The target was a D-isomer specific 2-hydroxyacid dehydrogenase catalytic domain-containing protein from Actinomycetota, or possibly one domain of it.

Target sequence: MSVVAYAPDLIDRSKLSAAAPELRFVNRPGDLAAAAVGAELVVVDLARPGVLEVLAEVTAVARVIGFGSHVDRATLEQADAAGCEAMPRSQFFRSLGELLSP

The binder was a 125-residue nanobody, starting from this sequence: EVQLVESGGGLVQPGGSLRLSCAASGFTIELYYMSWVRQAPGKGLEWIGRIGLMGRTEYNPSLKSLVTISRDNSKNTLYLQMNSLRAEDTATYYCARSTARKSIGGQVIYYMDYWGQGTTVTVSS

This is the structural model for those sequences.
Amino acid sequence: MSVVAYAPDLIDRSKLSAAAPELRFVNRPGDLAAAAVGAELVVVDLARPGVLEVLAEVTAVARVIGFGSHVDRATLEQADAAGCEAMPRSQFFRSLGELLSP
Amino acid sequence: EVQLVESGGGLVQPGGSLRLSCAASGFTIELYYMSWVRQAPGKGLEWIGRIGLMGRTEYNPSLKSLVTISRDNSKNTLYLQMNSLRAEDTATYYCARSTARKSIGGQVIYYMDYWGQGTTVTVSS
Repeated sequence: MSVVAYAPDLIDRSKLSAAAPELRFVNRPGDLAAAAVGAELVVVDLARPGVLEVLAEVTAVARVIGFGSHVDRATLEQADAAGCEAMPRSQFFRSLGELLSP
Repeated sequence: EVQLVESGGGLVQPGGSLRLSCAASGFTIELYYMSWVRQAPGKGLEWIGRIGLMGRTEYNPSLKSLVTISRDNSKNTLYLQMNSLRAEDTATYYCARSTARKSIGGQVIYYMDYWGQGTTVTVSS
């Protein structure tokens, strides 16, 4: 499965790389839409500045899963409205094997 | 393997109520958008509603007063509660999983990748 991610936290990146060794990271939210072309899945950290603003563009070209704080329901709901499959961090990282498995 | 198995259909009198179940295996239902769809005899598919990852529901406006979608994540099971049933609610009812979503023209489009075999509801006196 070809996976592209924007997740700048180093621990998060380590967990993502372990679950999907061929995953590619991008360094800026603005790079997501171009990197998403041909990707089967895009993964985004919804807590990061600039991510919400690009979501509609990214979801137009790829399936997008986003993780964020369970207490920031407004961010999760806004991402969902933009076409992103938004979920709390704990749910996302608990389910990495299922979500990133081909 | 992904499987969806609907149950709970049958014969019910007009005005009655019925709860349909959809048992999922091979995946965790709370990680996906799950939908109910029905097909009346000789008609096309009609979308009933959807439950999202965070538990929010969205319904076909023409049906929303008659139906409630819920799920039990511990049983990996989706439910459709139907009330005040009418003859026109006679149909085969399917549950379906969605993972492929697209934002097209500001509209979110859901693509259903797995379907159950359906359960038949007949509303007749």

The site comprised the target's Glu85–Pro88 strand and neighboring helices and loops. Numbering is sequential along each chain and follows no antibody scheme. All structures and binding outcomes were computed predictions, not measurements. Each round modified the baseline, the best design up to that point, and mutations were carried forward only where stated.

## Round 1

Binder leucine 53, which lay against target Glu85 and Met87, was changed to phenylalanine, and serine 103, which had no stable contact, to histidine. The pair gave a predicted loss. Phe53 added target Ala86 and His103 reached Ala56 and Ala82, but other contacts shifted, with binder Leu31 leaving Met87. The larger ring may have displaced Leu31, although neither mutation was tested alone.

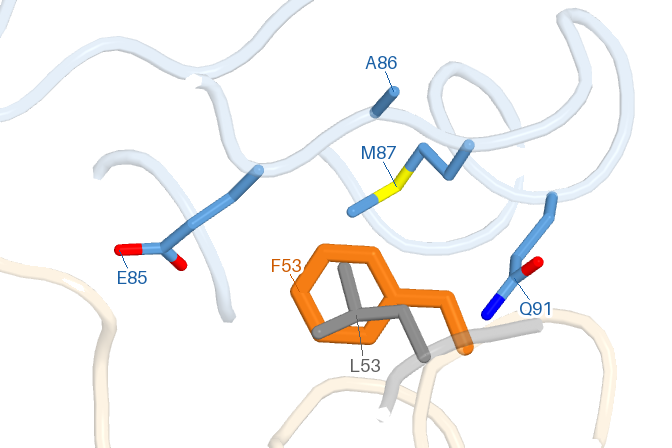
Leucine 53 (gray) to phenylalanine (orange), with target Glu85, Ala86 and Met87 (blue). Here and below, any dashes link polar atoms that lie close in one sampled model; the text counts only contacts that most of the models share.

## Round 2

Binder tyrosine 33, which hydrogen-bonded to target Asp80 and touched Glu85, was mutated to arginine. A predicted loss followed. The nanobody could no longer be placed reliably, suggesting that a complementary charge could not replace the ring and hydroxyl.

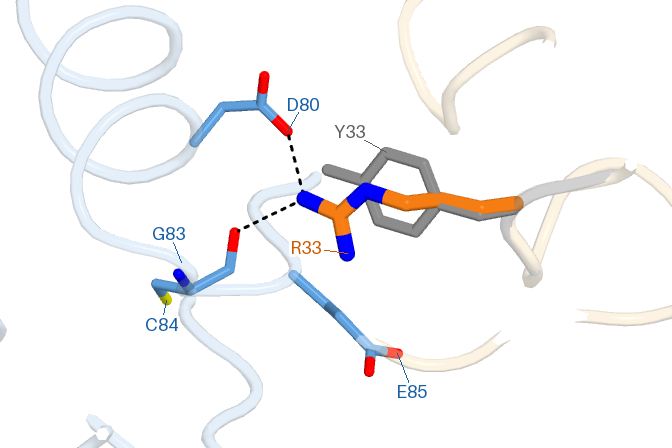
Tyrosine 33 to arginine, with target Asp80 and Glu85.

## Round 3

Binder methionine 54, resting on target Leu76, Glu77 and Asp80, was changed to leucine. This produced a predicted gain and became the baseline. Leu54 retained the Leu76 and Glu77 contacts, and its shorter, less flexible side chain may have fitted this helix at a lower entropic cost.

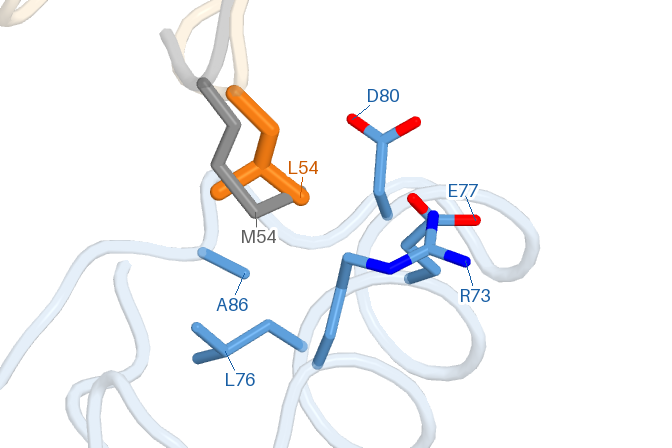
Methionine 54 to leucine, with target Leu76, Glu77 and Asp80.

## Round 4

Binder lysine 102 was mutated to leucine. The lysine had touched target Ala56 and Thr59 and shared a main-chain hydrogen bond with Thr59. The result was a predicted gain, and Leu102 was kept. The same contacts persisted, so an uncharged aliphatic side chain probably suited this largely nonpolar patch better.

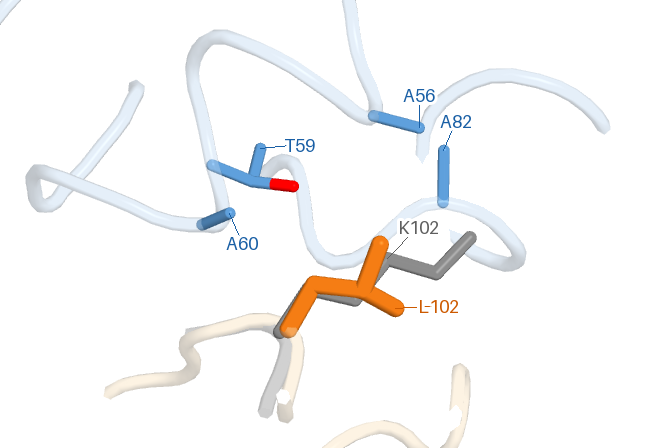
Lysine 102 to leucine, with target Ala56 and Thr59.

## Round 5

Binder glutamate 30, hydrogen-bonded to target Gln91, was changed to leucine, and leucine 54 to tryptophan. Leu54 had contacted target Leu76 and Glu77, with a backbone hydrogen bond to Arg73. Together the mutations brought a predicted loss. Leu30 still met Gln91, while Trp54 spread onto target Ala86 and Pro88 and bonded to Asp80. Losing the Arg73 bond or the glutamate's charge may have outweighed the broader contact.

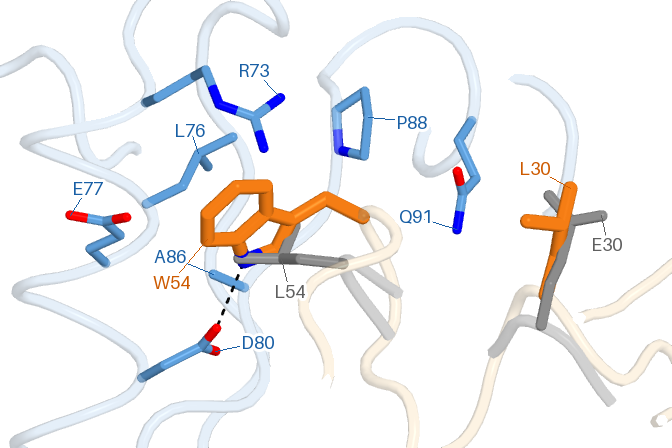
Leucine 54 to tryptophan and glutamate 30 to leucine, with target Arg73, Asp80 and Gln91.

## Round 6

Shortening binder glutamate 30 to aspartate altered a side chain that both touched and hydrogen-bonded to target Gln91. It led to a predicted loss. Asp30 made only a backbone hydrogen bond to Gln91, suggesting that reach mattered even with charge preserved.

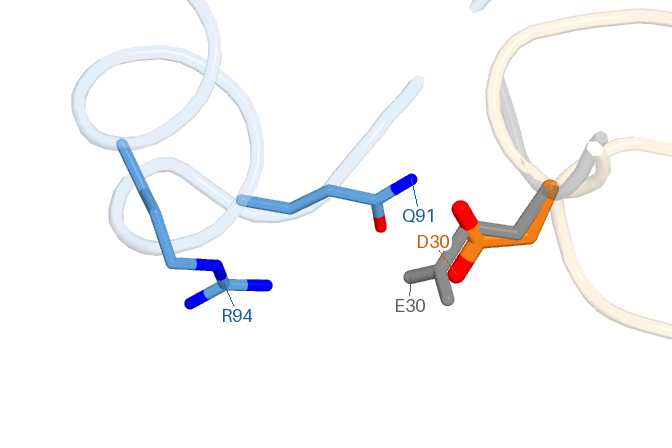
Glutamate 30 to aspartate, with target Gln91 and Arg94.

## Round 7

Binder leucine 54, which engaged target Arg73, Leu76 and Glu77, was mutated to tyrosine. The predicted loss was large. Tyr54 also touched target Asp80 and Ala86 but, like tryptophan, lacked the backbone bond to Arg73. Aromatic bulk may have kept the loop from seating well.

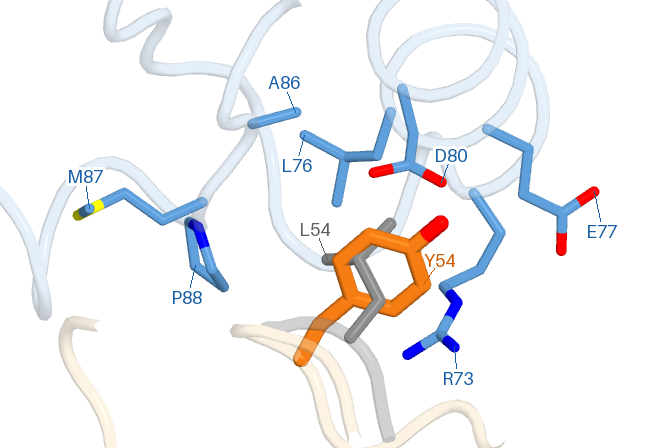
Leucine 54 to tyrosine, with target Arg73, Leu76, Glu77 and Asp80.

## Round 8

Binder leucine 53, lying over target Glu85 and Met87, was changed to proline. The variant showed a predicted loss. Pro53 only grazed target Ala86, probably because its compact ring could not cover the strand.

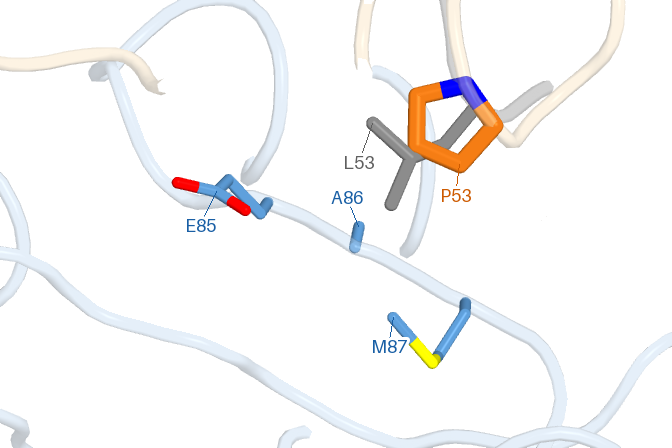
Leucine 53 to proline, with target Glu85, Ala86 and Met87.

## Round 9

Binder tyrosine 32, which brushed target Arg63 and Glu98, was mutated to threonine, and arginine 101 to serine. Arg101 had touched target Ala62 and bonded to the Thr59 backbone. Predicted binding was essentially unchanged, and the baseline stood. Thr32 made no lasting contact, while Ser101 formed hydrogen bonds with target Gly83 and Glu85, possibly offsetting what was lost.

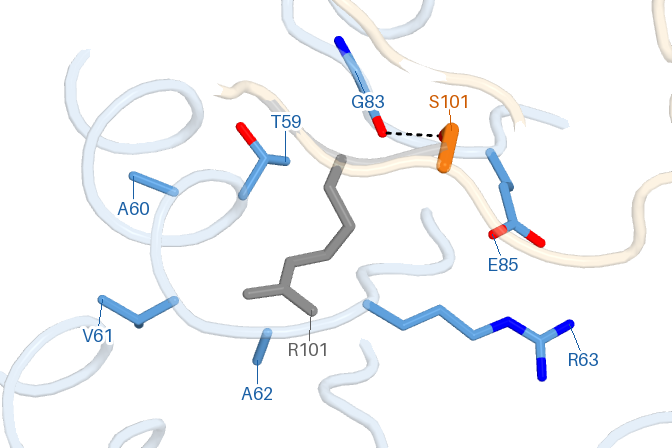
Arginine 101 to serine, with target Thr59, Ala62, Gly83 and Glu85.

## Round 10

Binder threonine 99, set against target Arg63 and Glu85, was changed to arginine. A large predicted loss resulted. Arg99 lost the Glu85 contact and brought its positive charge near Arg63, making repulsion a likely contributor.

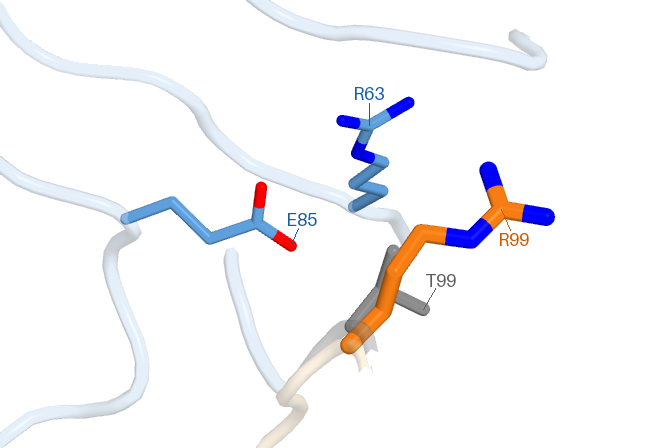
Threonine 99 to arginine, with target Arg63 and Glu85.

## Round 11

Binder threonine 99, contacting target Arg63 and Glu85, was mutated to tyrosine, and leucine 102, on target Ala56 and Thr59, to aspartate. The combination caused a large predicted loss. Tyr99 kept only Arg63, Asp102 merely skimmed Thr59 and Ala60, and binder positions 100 and 102 lost their backbone bonds to the target. Bulk at 99, charge at 102, or both may have unseated CDR3.

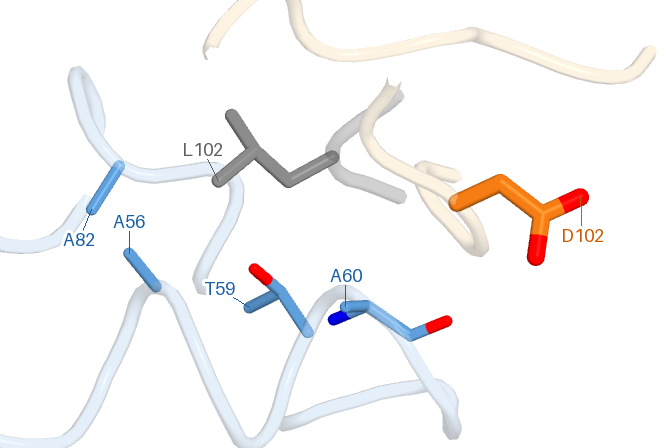
Leucine 102 to aspartate, with target Ala56, Thr59 and Ala60.

## Round 12

Binder tyrosine 32, in marginal contact with target Arg63 and Glu98, was changed to glutamate, and arginine 56, without a consistent partner in this baseline, to leucine. The outcome was a large predicted loss. No dependable binding arrangement emerged, so contacts could not explain it, although a more negative binder may have been ill suited to the site's acidic residues.

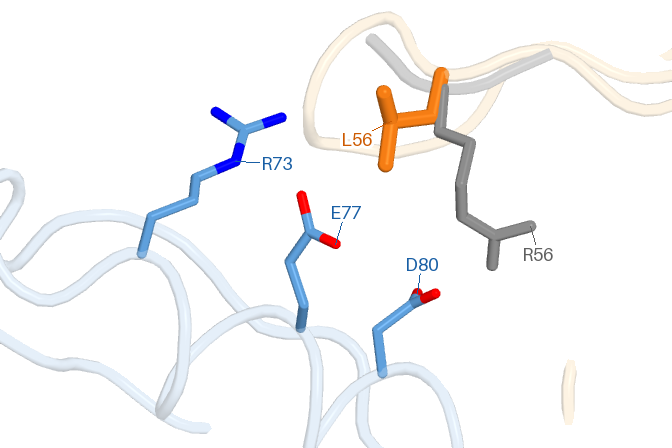
Arginine 56 to leucine, overlaid on the earlier design's pose, with target Arg73, Glu77 and Asp80.

## Round 13

Binder threonine 28, hydrogen-bonded to target Glu98, was mutated to leucine, and leucine 31 to arginine. Leu31 had nestled among target Met87, Gln91, Ser95, Glu98 and Leu99. This variant suffered a large predicted loss, and its placement was uncertain. Removing the hydroxyl or putting charge into a partly hydrophobic patch could each have contributed.

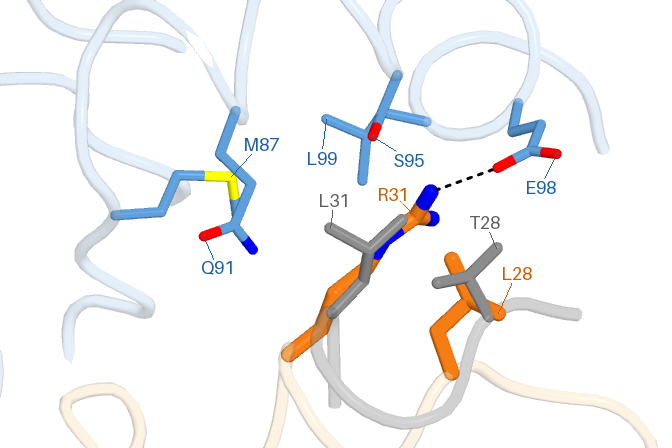
Leucine 31 to arginine and threonine 28 to leucine, with target Met87, Glu98 and Leu99.

## Round 14

Binder leucine 31, in the patch around target Met87 and Leu99, and tyrosine 32, lightly touching Arg63 and Glu98, were both changed to phenylalanine. A large loss was predicted. The complex could not be modeled with confidence. The patch may have been too tight for a ring, although the effect of Phe32 was not separated.

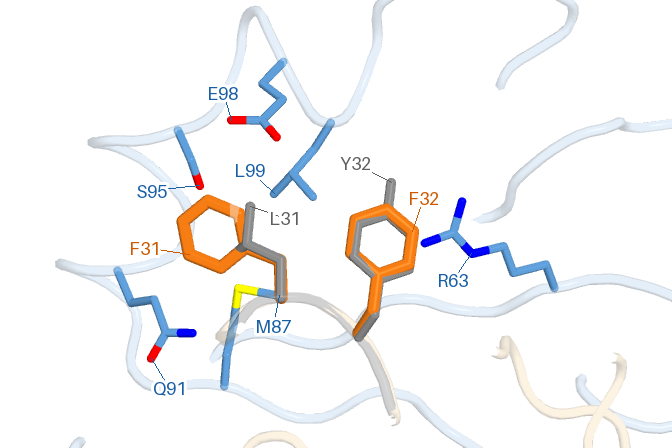
Leucine 31 and tyrosine 32 to phenylalanine, with target Arg63, Met87 and Leu99.

## Round 15

Binder threonine 99, beside target Arg63 and Glu85, was mutated to leucine, and valine 108, on target Gly83, to isoleucine. The pair yielded a large predicted loss. Ile108 added target Ala81 and Ala82, but Leu99 lost Glu85, as earlier replacements had, which tentatively implicated position 99.

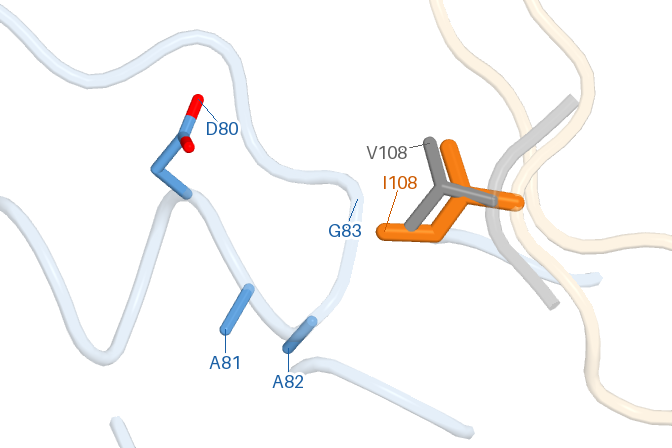
Valine 108 to isoleucine, with target Ala81, Ala82 and Gly83.

## Round 16

Binder threonine 99, still against target Arg63 and Glu85, was changed to phenylalanine. This gave a predicted loss. Phe99 scarcely reached either partner, and binder Ala100 lost its backbone bond to Glu85. Larger side chains of varied chemistry thus appeared to fit poorly here.

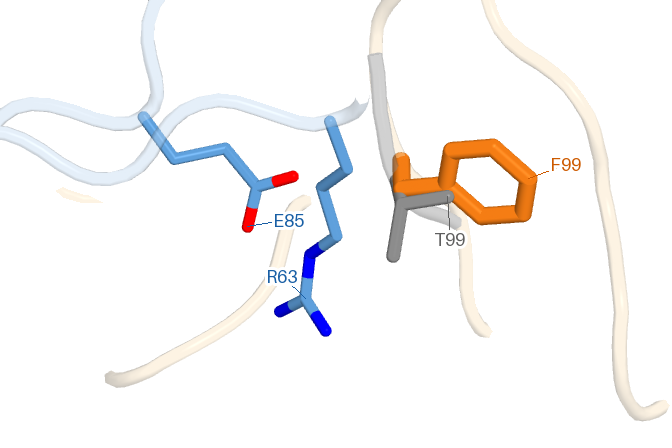
Threonine 99 to phenylalanine, with target Arg63 and Glu85.

## Round 17

Binder leucine 53, on target Glu85 and Met87, was mutated to isoleucine, and isoleucine 104, which lacked a stable contact, to serine. A predicted gain followed, and both entered the baseline. Ile53 kept the same partners and Ser104 had none, while binder Glu30 gained a salt bridge to target Arg94 and now bonded to Gln91 through its backbone. A subtly better fit or less exposed hydrophobic surface may have helped, but neither mutation could be credited alone.

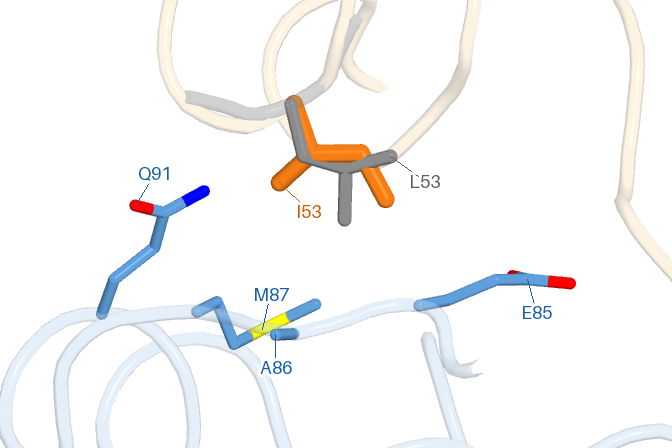
Leucine 53 to isoleucine, with target Glu85 and Met87.

## Round 18

Binder tyrosine 33, which bonded to target Asp80 and touched Glu85, was changed to threonine, and isoleucine 53, on Glu85 and Met87, to valine. The result was a large predicted loss. Thr33 made no persistent contact and Val53 retained only Met87, suggesting that the shorter side chains left Glu85 poorly covered.

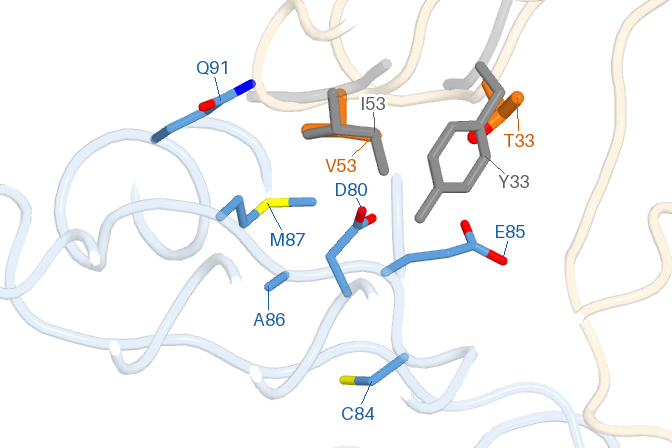
Isoleucine 53 to valine and tyrosine 33 to threonine, with target Asp80, Glu85 and Met87.

## The final design and the target's preferences

The best design came from round 17 and combined leucine 53 to isoleucine, methionine 54 to leucine, lysine 102 to leucine and isoleucine 104 to serine. It showed a large predicted gain over the start, with a confidently modeled interface.

Final sequence: EVQLVESGGGLVQPGGSLRLSCAASGFTIELYYMSWVRQAPGKGLEWIGRIGILGRTEYNPSLKSLVTISRDNSKNTLYLQMNSLRAEDTATYYCARSTARLSSGGQVIYYMDYWGQGTTVTVSS

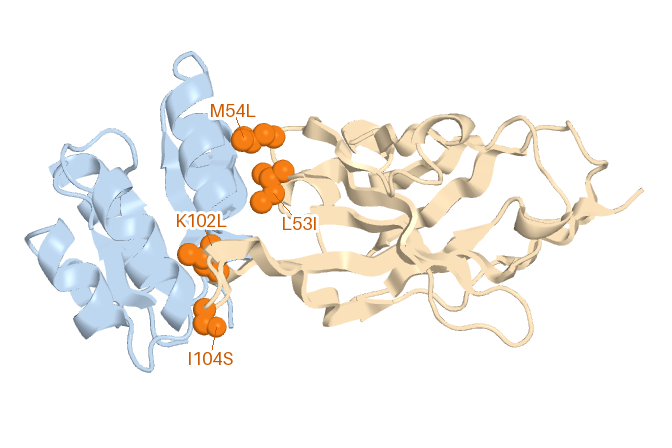
The final complex, with the target pale blue, the binder pale orange and side chains differing from the start as orange spheres.

The predictions favored medium-sized aliphatic binder residues on the target's nonpolar surfaces: Leu31 by Met87 and Leu99, Ile53 over Glu85 and Met87, Leu54 on Leu76, and Leu102 on Ala56 and Thr59. Around these, they favored keeping polar links from binder Thr28 to target Glu98, Glu30 to Gln91 and Arg94, Tyr33 to Asp80, and Arg56 to Glu77 and Asp80, along with a small threonine at binder position 99. Support for Thr28, Leu31 and Arg56 was less direct, since each was changed only in a pair.

The predictions disfavored aromatic residues at binder position 54, bulky or positive ones at 99, aspartate at 30, arginine at 33 and proline at 53. Paired mutations also cautioned against rings at 31 and 53, charge at 31 and 102, and shortening 33 and 53 together. Overall, they favored well-matched side chains and preserved hydrogen bonds over simply touching more of the target.